Client: The target is a CARD domain-containing protein from the Parcubacteria group, possibly just one domain of it. Where does my 65-residue minibinder sit on it?

Target sequence: MFDPIYNICYYKNNKNYLSIMSGQEATNNEILEAINTFATNTEKRFQGLEQKVGGLEQKITKVEATMVTKDYLDDKLSDLKGDLVVLMRKEDSKLCTLVDLLKNKKIISEAEVKGVLNMQPFP

Starting binder: ETIAEAIDDIVKLLERKLKEAQEELKKYPKDKIKSFPAKMRISFNKVMIARFKLLLKAVEKNEAQ

Computed backbone of the complex, before any changes:
């Protein structure tokens, strides 16, 4: 299941326009907005997961499905995890772009980029 | 607000949400359905906190120059 490929460049063309701003104050504001947008979108994704789990719970309560409980429940939770992983990888790619921009502006080193990005959410 | 301050704010948010999820997990230790969102958040937030703390350290080191 786990993909060992650490291909940061896969998303290098997915720019957030952090490098286009004129002046350093404008560039810093773009970086700050990207960071805050990451936080907002992350919370949105977990709120969506909570809603989907609540819907699953309601369906199980309505259906007398004792004969399918363990395998069915495990399959549906695995599907929800997979959906969440896909959504969070989109947010993670935006973070990878931000980290790469900071490296290109020489705020952080290549070694520091590797250290940050080697930690994978949802192994 | 500086870049370092924004990163620190995100770390604090992630830590708060991690603590909330850990307490939620304690309420439903055997309920796989009700505990599932908390388990996912715990897994994600632990890694992201570590990532952002490393990033904060690097940014603060650069700002001290």
């Amino acid at each position: 299941m786990f993909d060992p490929i650490y291909n940061i460049c896969y998303y290098k063309n997915n720019k957030n326009y952090l490098s286009i701003m004129s002046g350093q104050e404008a560039t810093n504001n773009e970086i700050l907005e990207a960071i805050n947008t990451f936080a907002t979108n992350t919370e949105k994704r977990f709120q969506g997961l909570e809603q989907k789990v609540g819907g699953l719970e309601q369906k199980i309560t309505k259906v007398e499905a004792t004969m399918v409980t363990k395998d069915y429940l495990d399959d549906k939770l695995s599907d929800l995890k997979g959906d969440l992983v896909v959504l969070m990888r989109k947010e993670d790619s935006k973070l990878c772009t931000l980290v790469d921009l900071l490296k290109n502006k020489k705020i952080i080193s290549e070694a520091e980029v590797k250290g940050v990005l080697n930690m994978q959410p949802f192994p | 607000e500086t870049i370092a301050e924004a990163i620190d704010d995100i770390v604090k948010l992630l830590e708060r949400k991690l603590k909330e999820a850990q307490e939620e997990l304690k309420k439903y230790p055997k309920d796989k359905i009700k505990s599932f969102p908390a388990k996912m958040r715990i897994s994600f937030n632990k890694v992201m906190i570590a990532r952002f703390k490393l990033l904060l350290k690097a940014v603060e080191k650069n700002e001290a120059q």

Consultant: On a largely helical surface. The binder's first helix lies by target I31, I35, A39 and E43. Its second runs from target E57 and L77, past M88, D92 and the M119 to F122 tail, to I107. All structures and binding outcomes here are computed, not measured.

Client: Taking that binder as the parent sequence, how would you characterise N62->Y?

Consultant: Predicted binding is unchanged, so the parent sequence stays. Binder N62, at the end of the second helix, touches target I107. Tyrosine also reaches target K106, and binder S43 gains a hydrogen bond to the target's P121 backbone, but neither brings a clear benefit.

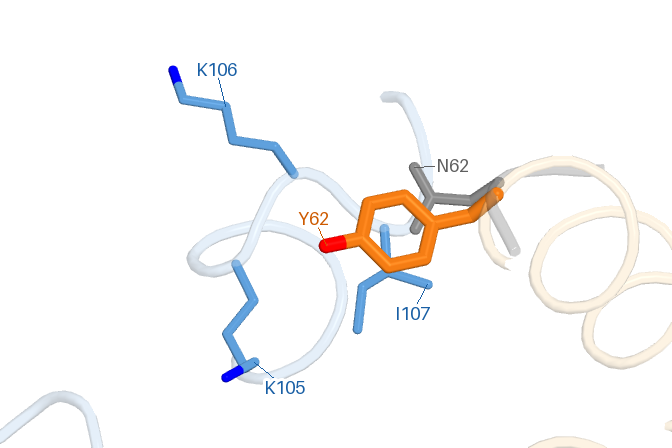
N62->Y, with the old side chain gray, the new one orange, and target K105, K106 and I107 blue. Dashes in these pictures mark polar contacts in a single prediction; the description keeps to bonds found in a majority of the models.

Client: I only have budget for variants that improve binding. Does I10->V/K17->H/A50->L qualify?

Consultant: It doesn't; predicted binding goes down. Binder I10 rests against target I35 and A39, binder K17 against target E43, and binder A50 against target M119. The variant has no reliable placement, and no single mutation can be blamed.

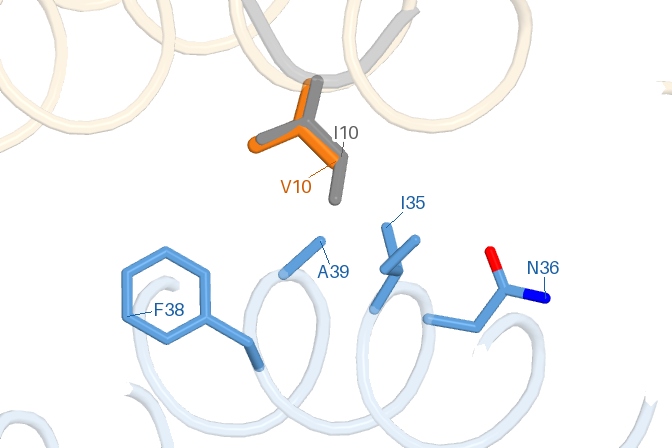
I10->V beside target I35, N36, F38 and A39.

Client: Is M40->F an improvement over the parent sequence?

Consultant: No, it's predicted to be on par. Binder M40 nestles among target L49, K81, L84 and F122. Phenylalanine keeps target K81 and L84 while trading the others for F46 and V85, apparently an even exchange of hydrophobic contacts. Methionine stays.

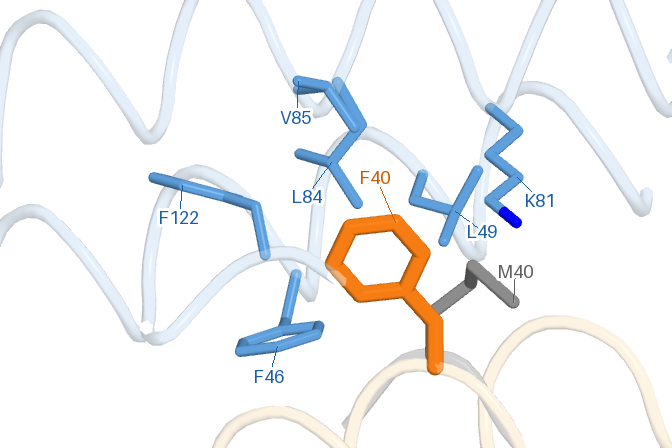
M40->F among target F46, L49, K81, L84, V85 and F122.

Client: What is the expected outcome of L55->F?

Consultant: Probably diminished binding. Binder L55 fits against target L102 and I108, and with phenylalanine no dependable complex emerges. The rigid ring may be too bulky for this aliphatic patch.

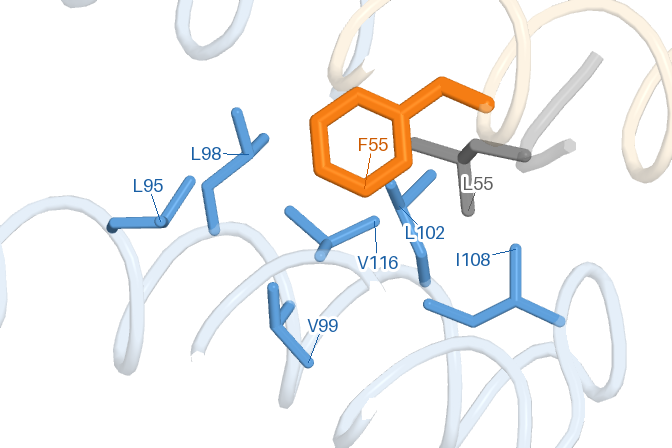
L55->F near target L98, V99, L102 and I108.

Client: Does E1->V sacrifice binding strength?

Consultant: No, predicted strength is preserved. The binder's first residue, outside the helix, only grazes target L32 as either glutamate or valine. With no gain, the mutation isn't kept.

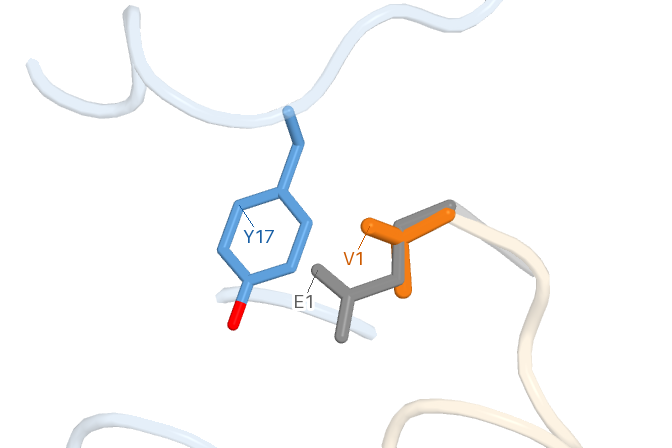
E1->V with target Y17.

Client: Characterise the outcome of K17->E/K34->R/N62->E.

Consultant: Impaired binding is predicted. Binder K17 lies against target E43, binder K34 forms a salt bridge with target E57, and binder N62 touches target I107. A glutamate facing target E43 could be repelled, but the variant's placement is uncertain and the three effects can't be separated.

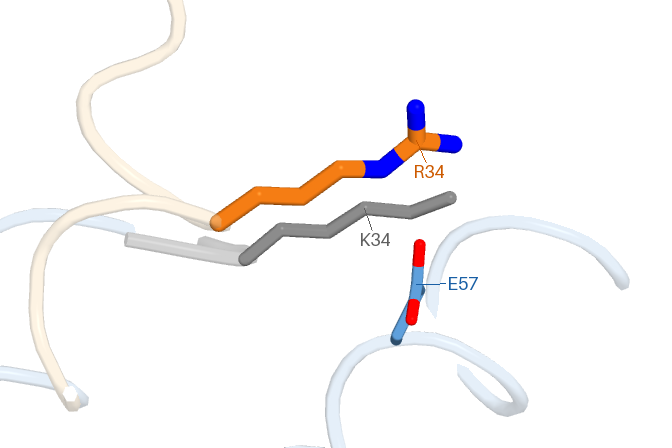
K34->R near target E57, with the variant laid onto the earlier design's pose.

Client: Does P37->R/V47->P/R51->K earn a place in my budget?

Consultant: It doesn't; modelled binding falls, leaving no trustworthy new contacts. Binder P37 touches target L49, E50 and V53, and binder V47 lies along the target's tail. Binder R51 pairs with target D92 and hydrogen-bonds to the backbone of target V116 and M119. A mid-helix proline may distort the binder, and lysine offers fewer hydrogen bonds than arginine, but neither cause is isolated.

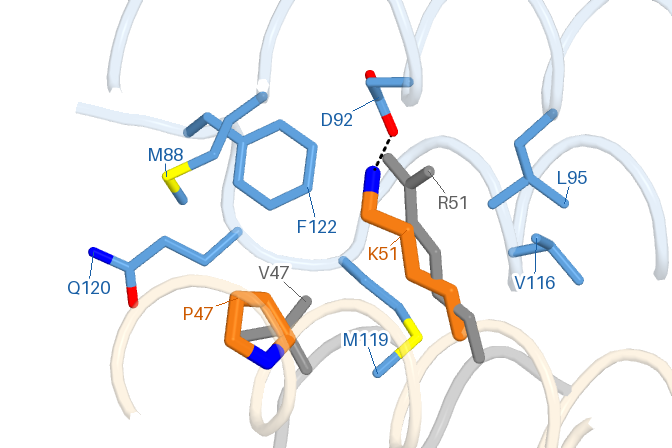
R51->K and V47->P near target D92, V116, M119 and Q120.

Client: Does K32->M improve on the parent sequence?

Consultant: No, it's a predicted step backward. Binder K32, at the start of the second helix, leans on target L77 and forms a salt bridge with target D74. Methionine lacks the charge, which may matter in this parent sequence, though there is no convincing bound structure to confirm it.

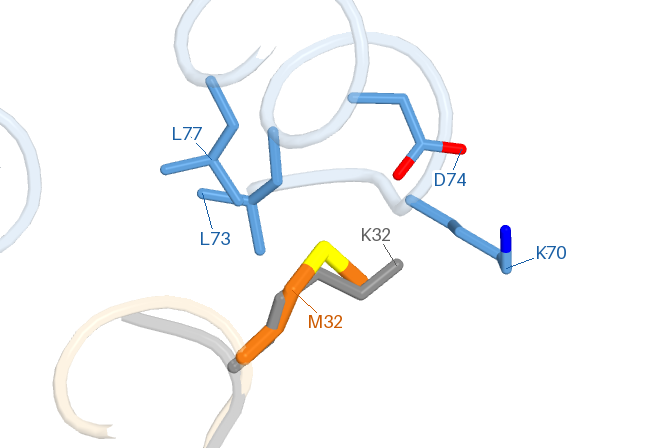
K32->M near target K70, L73, D74 and L77.

Client: What should I expect from I33->W?

Consultant: Probably diminished binding. Binder I33 sits between target E57 and L73. The variant finds no clear position on the target, perhaps because tryptophan crowds that space.

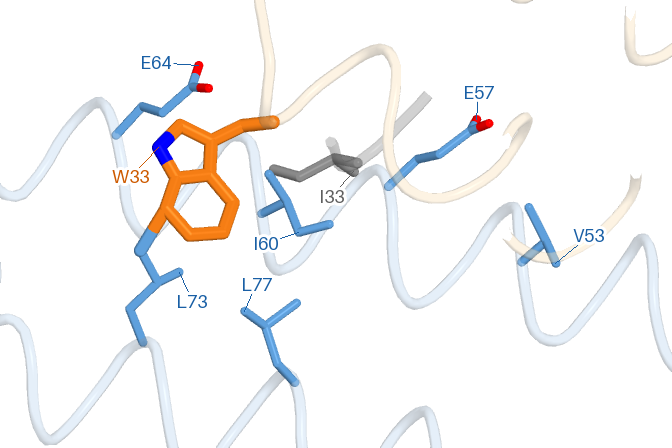
I33->W near target V53, E57, L73 and L77.

Client: Does N45->L cost binding strength?

Consultant: Yes, predicted strength is sacrificed. Binder N45 only brushes target F46, and the leucine variant can't be placed reliably. The contacts don't explain the loss.

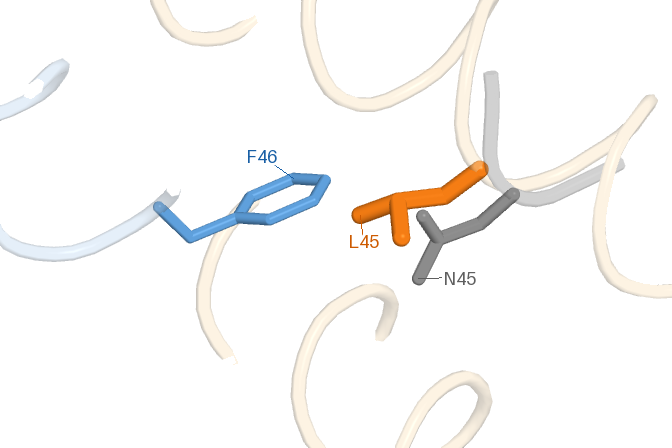
N45->L beside target F46.

Client: How would you describe the outcome of S43->V?

Consultant: Impaired binding, by prediction. Binder S43 makes only glancing contact with target F122, and the variant's bound arrangement is unresolved. Branched valine might fit this helical position poorly, but that is conjecture.

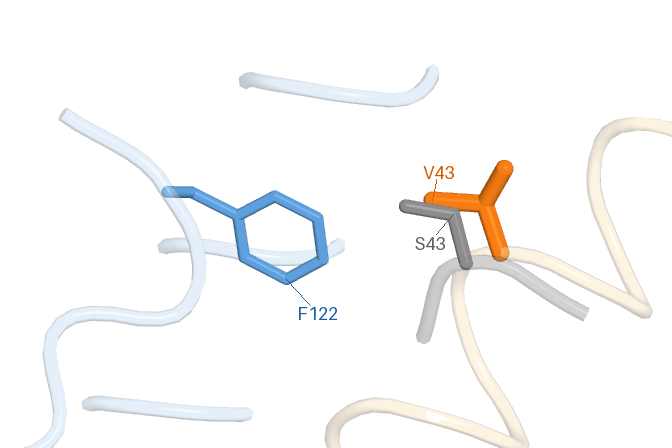
S43->V beside target F122.

Client: Does R41->T qualify for my budget?

Consultant: It qualifies; predicted binding goes up greatly, and this becomes the parent sequence. Binder R41 touches target F46 and forms a salt bridge with target E43. Threonine keeps only the F46 contact. In the first helix, binder L13 now meets target A39 and T42, and binder L14 meets target F38. The shorter side chain may let the helices settle better, even though binder K17, K32 and I33 lose contacts with target E43, D74 and L73, respectively.

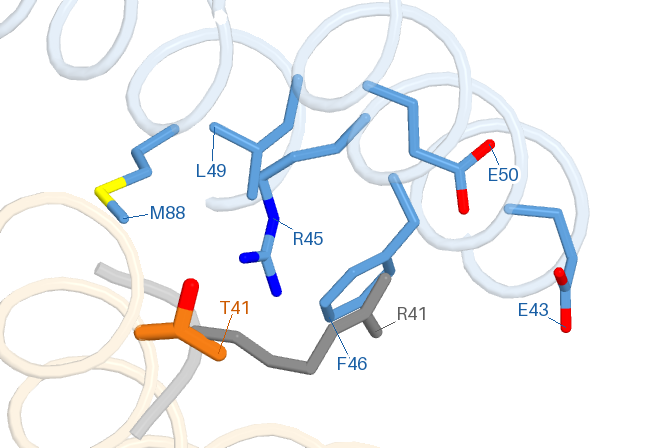
R41->T near target E43, R45, F46 and L49.

Client: Is P37->R alone an improvement over that parent sequence?

Consultant: No, it's a step backward in the predictions. Binder P37 now rests on target L49 and L80. Arginine instead reaches target V53 and pairs with E57, while binder L14, M40 and N45 lose contacts with target F38, K81 and R45, respectively. The new salt bridge seems not to repay the disturbed fit.

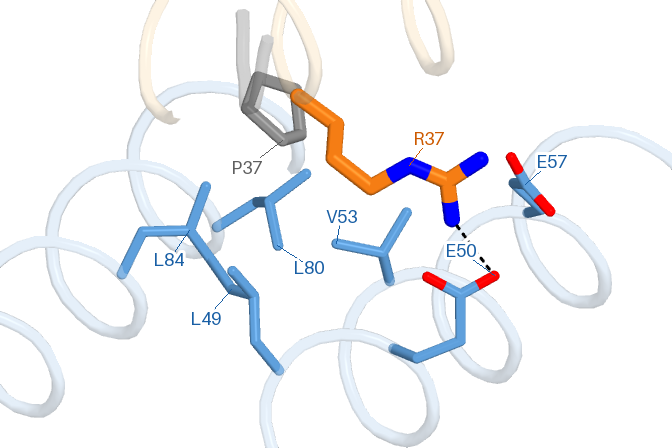
P37->R near target L49, V53, E57 and L80.

Client: What is the expected outcome of E1->Q/F52->Y/N62->Y?

Consultant: Probably improved binding, and all three mutations carry forward. Binder Q1 gains a hydrogen bond to target N36. Binder F52 touches target F38, L95 and L98, whereas tyrosine keeps only L95, and binder Y62 stays on target I107. Binder I10 and L14 also leave target F38, and binder P37 leaves target L49. The contacts don't readily explain the gain. N62->Y alone is neutral in the starting binder, but no mutation can be credited here.

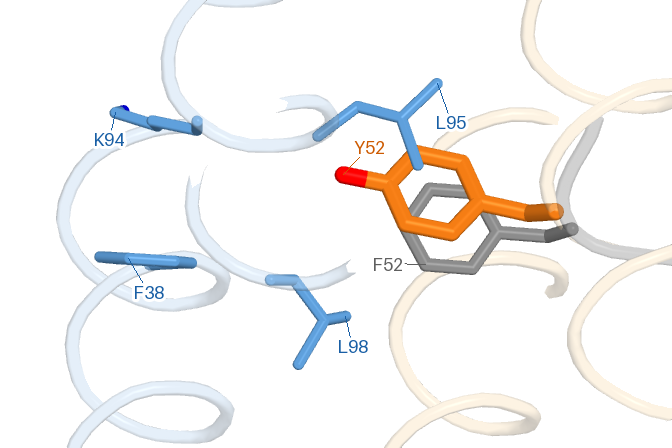
F52->Y near target F38, K94, L95 and L98.

Client: Does F44->Y sacrifice binding strength?

Consultant: Yes, a great deal of predicted strength is lost. Binder F44 lies among target M88, E91 and P121. Tyrosine hydrogen-bonds to the target's M88 backbone and touches F122 instead of E91. Burying a hydroxyl in this mostly nonpolar spot may cost more than the bond returns.

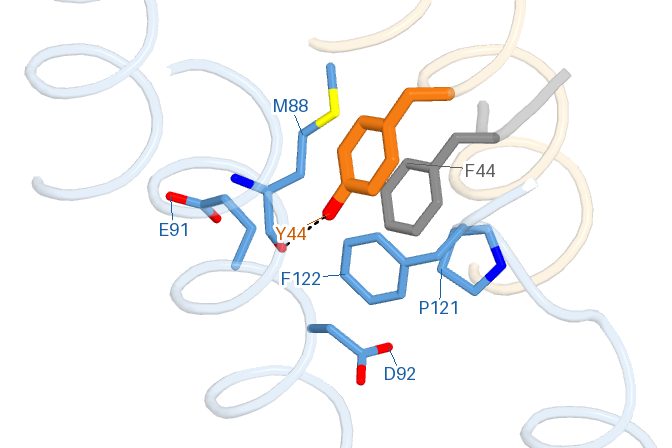
F44->Y among target M88, E91, P121 and F122.

Client: Characterise the outcome of L13->Y.

Consultant: Impaired binding is expected. Binder L13 lies against target A39, T42 and E43, whereas tyrosine holds no consistent contact. The larger ring probably doesn't fit where leucine does.

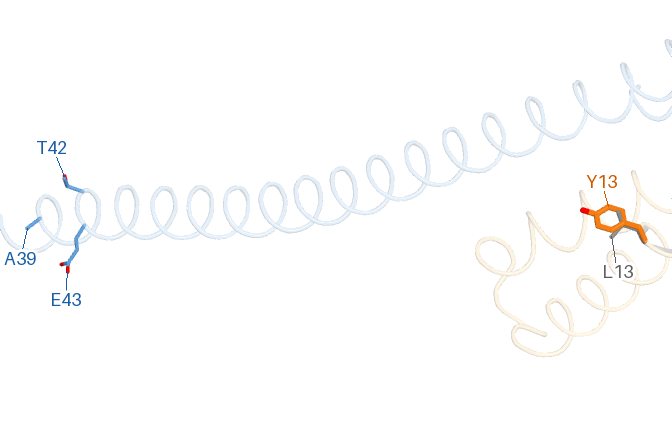
L13->Y beside target A39, T42 and E43.

Client: Is R51->W worth my budget?

Consultant: It isn't; predicted binding drops sharply, with no credible bound arrangement. Binder R51 lies against target L95, M119 and P121, forms the salt bridge with target D92, and hydrogen-bonds to the target backbone at V116 and M119. Bulky, uncharged tryptophan can't reproduce that network, which likely explains the loss.

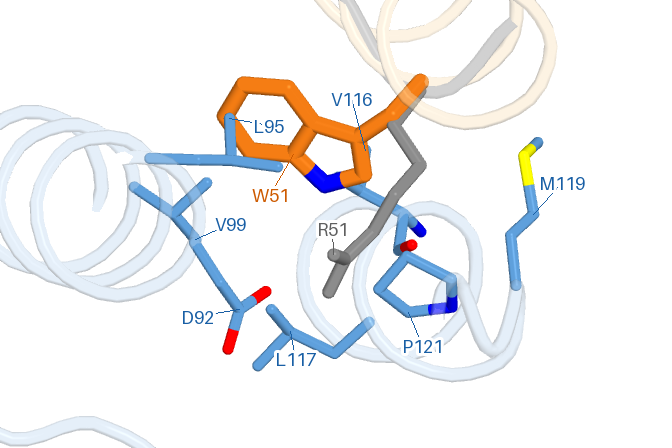
R51->W near target D92, L95, V116 and M119, with the variant laid onto the earlier design's pose.

Client: Is F36->E an improvement over the parent sequence?

Consultant: Yes, a predicted improvement, and it is kept. Binder F36 simply rests against target K81. Glutamate keeps that contact, adds a salt bridge to the lysine and touches target L77. Matching the charge plausibly outweighs binder M40 losing touch with target M88.

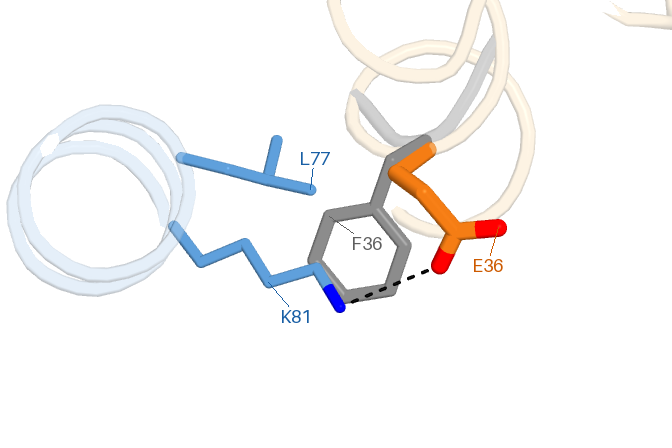
F36->E beside target L77 and K81.

Client: Which variant ranks best overall?

Consultant: The one carrying E1->Q/F36->E/R41->T/F52->Y/N62->Y. It is predicted to bind far better than the starting binder, with a confidently modelled interface.

Final binder: QTIAEAIDDIVKLLERKLKEAQEELKKYPKDKIKSEPAKMTISFNKVMIARYKLLLKAVEKYEAQ

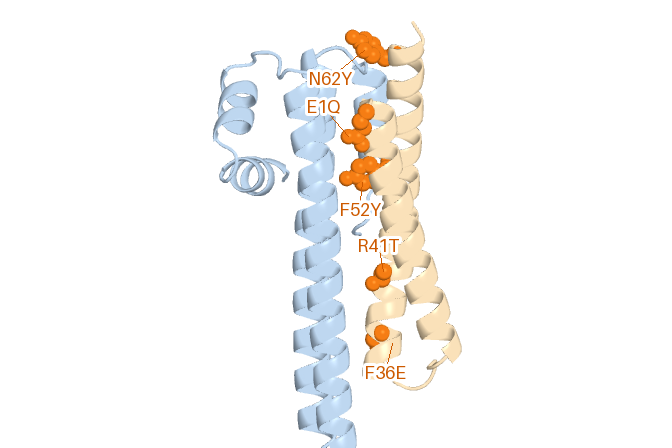
The whole final complex, with the target pale blue, the binder pale orange and side chains that differ from the start as orange spheres.

Client: So what does this target want from a binder?

Consultant: The predictions favor an interface carried mainly by the second helix. At its centre, they favor phenylalanine at binder 44, against target M88 and P121, and arginine at binder 51, linking target D92 to the V116 and M119 backbone. Hydrophobic side chains flank these: binder I33 on target L73 and L77, binder M40 on target L84, and binder L55 on target L102 and I108. They also favor glutamate at binder 36, facing target K81, and threonine over arginine at binder 41.

They disfavor larger aromatics at binder 13, 33 and 55, a hydroxyl on the ring at 44, tryptophan at 51 and arginine at 37. Hydrophobic replacements for binder K32, S43 and N45 also fare poorly, at least in the starting sequence, while positions 1, 40 and 62 tolerate some change. An added salt bridge or hydrogen bond appears to help only when the surrounding fit suits it.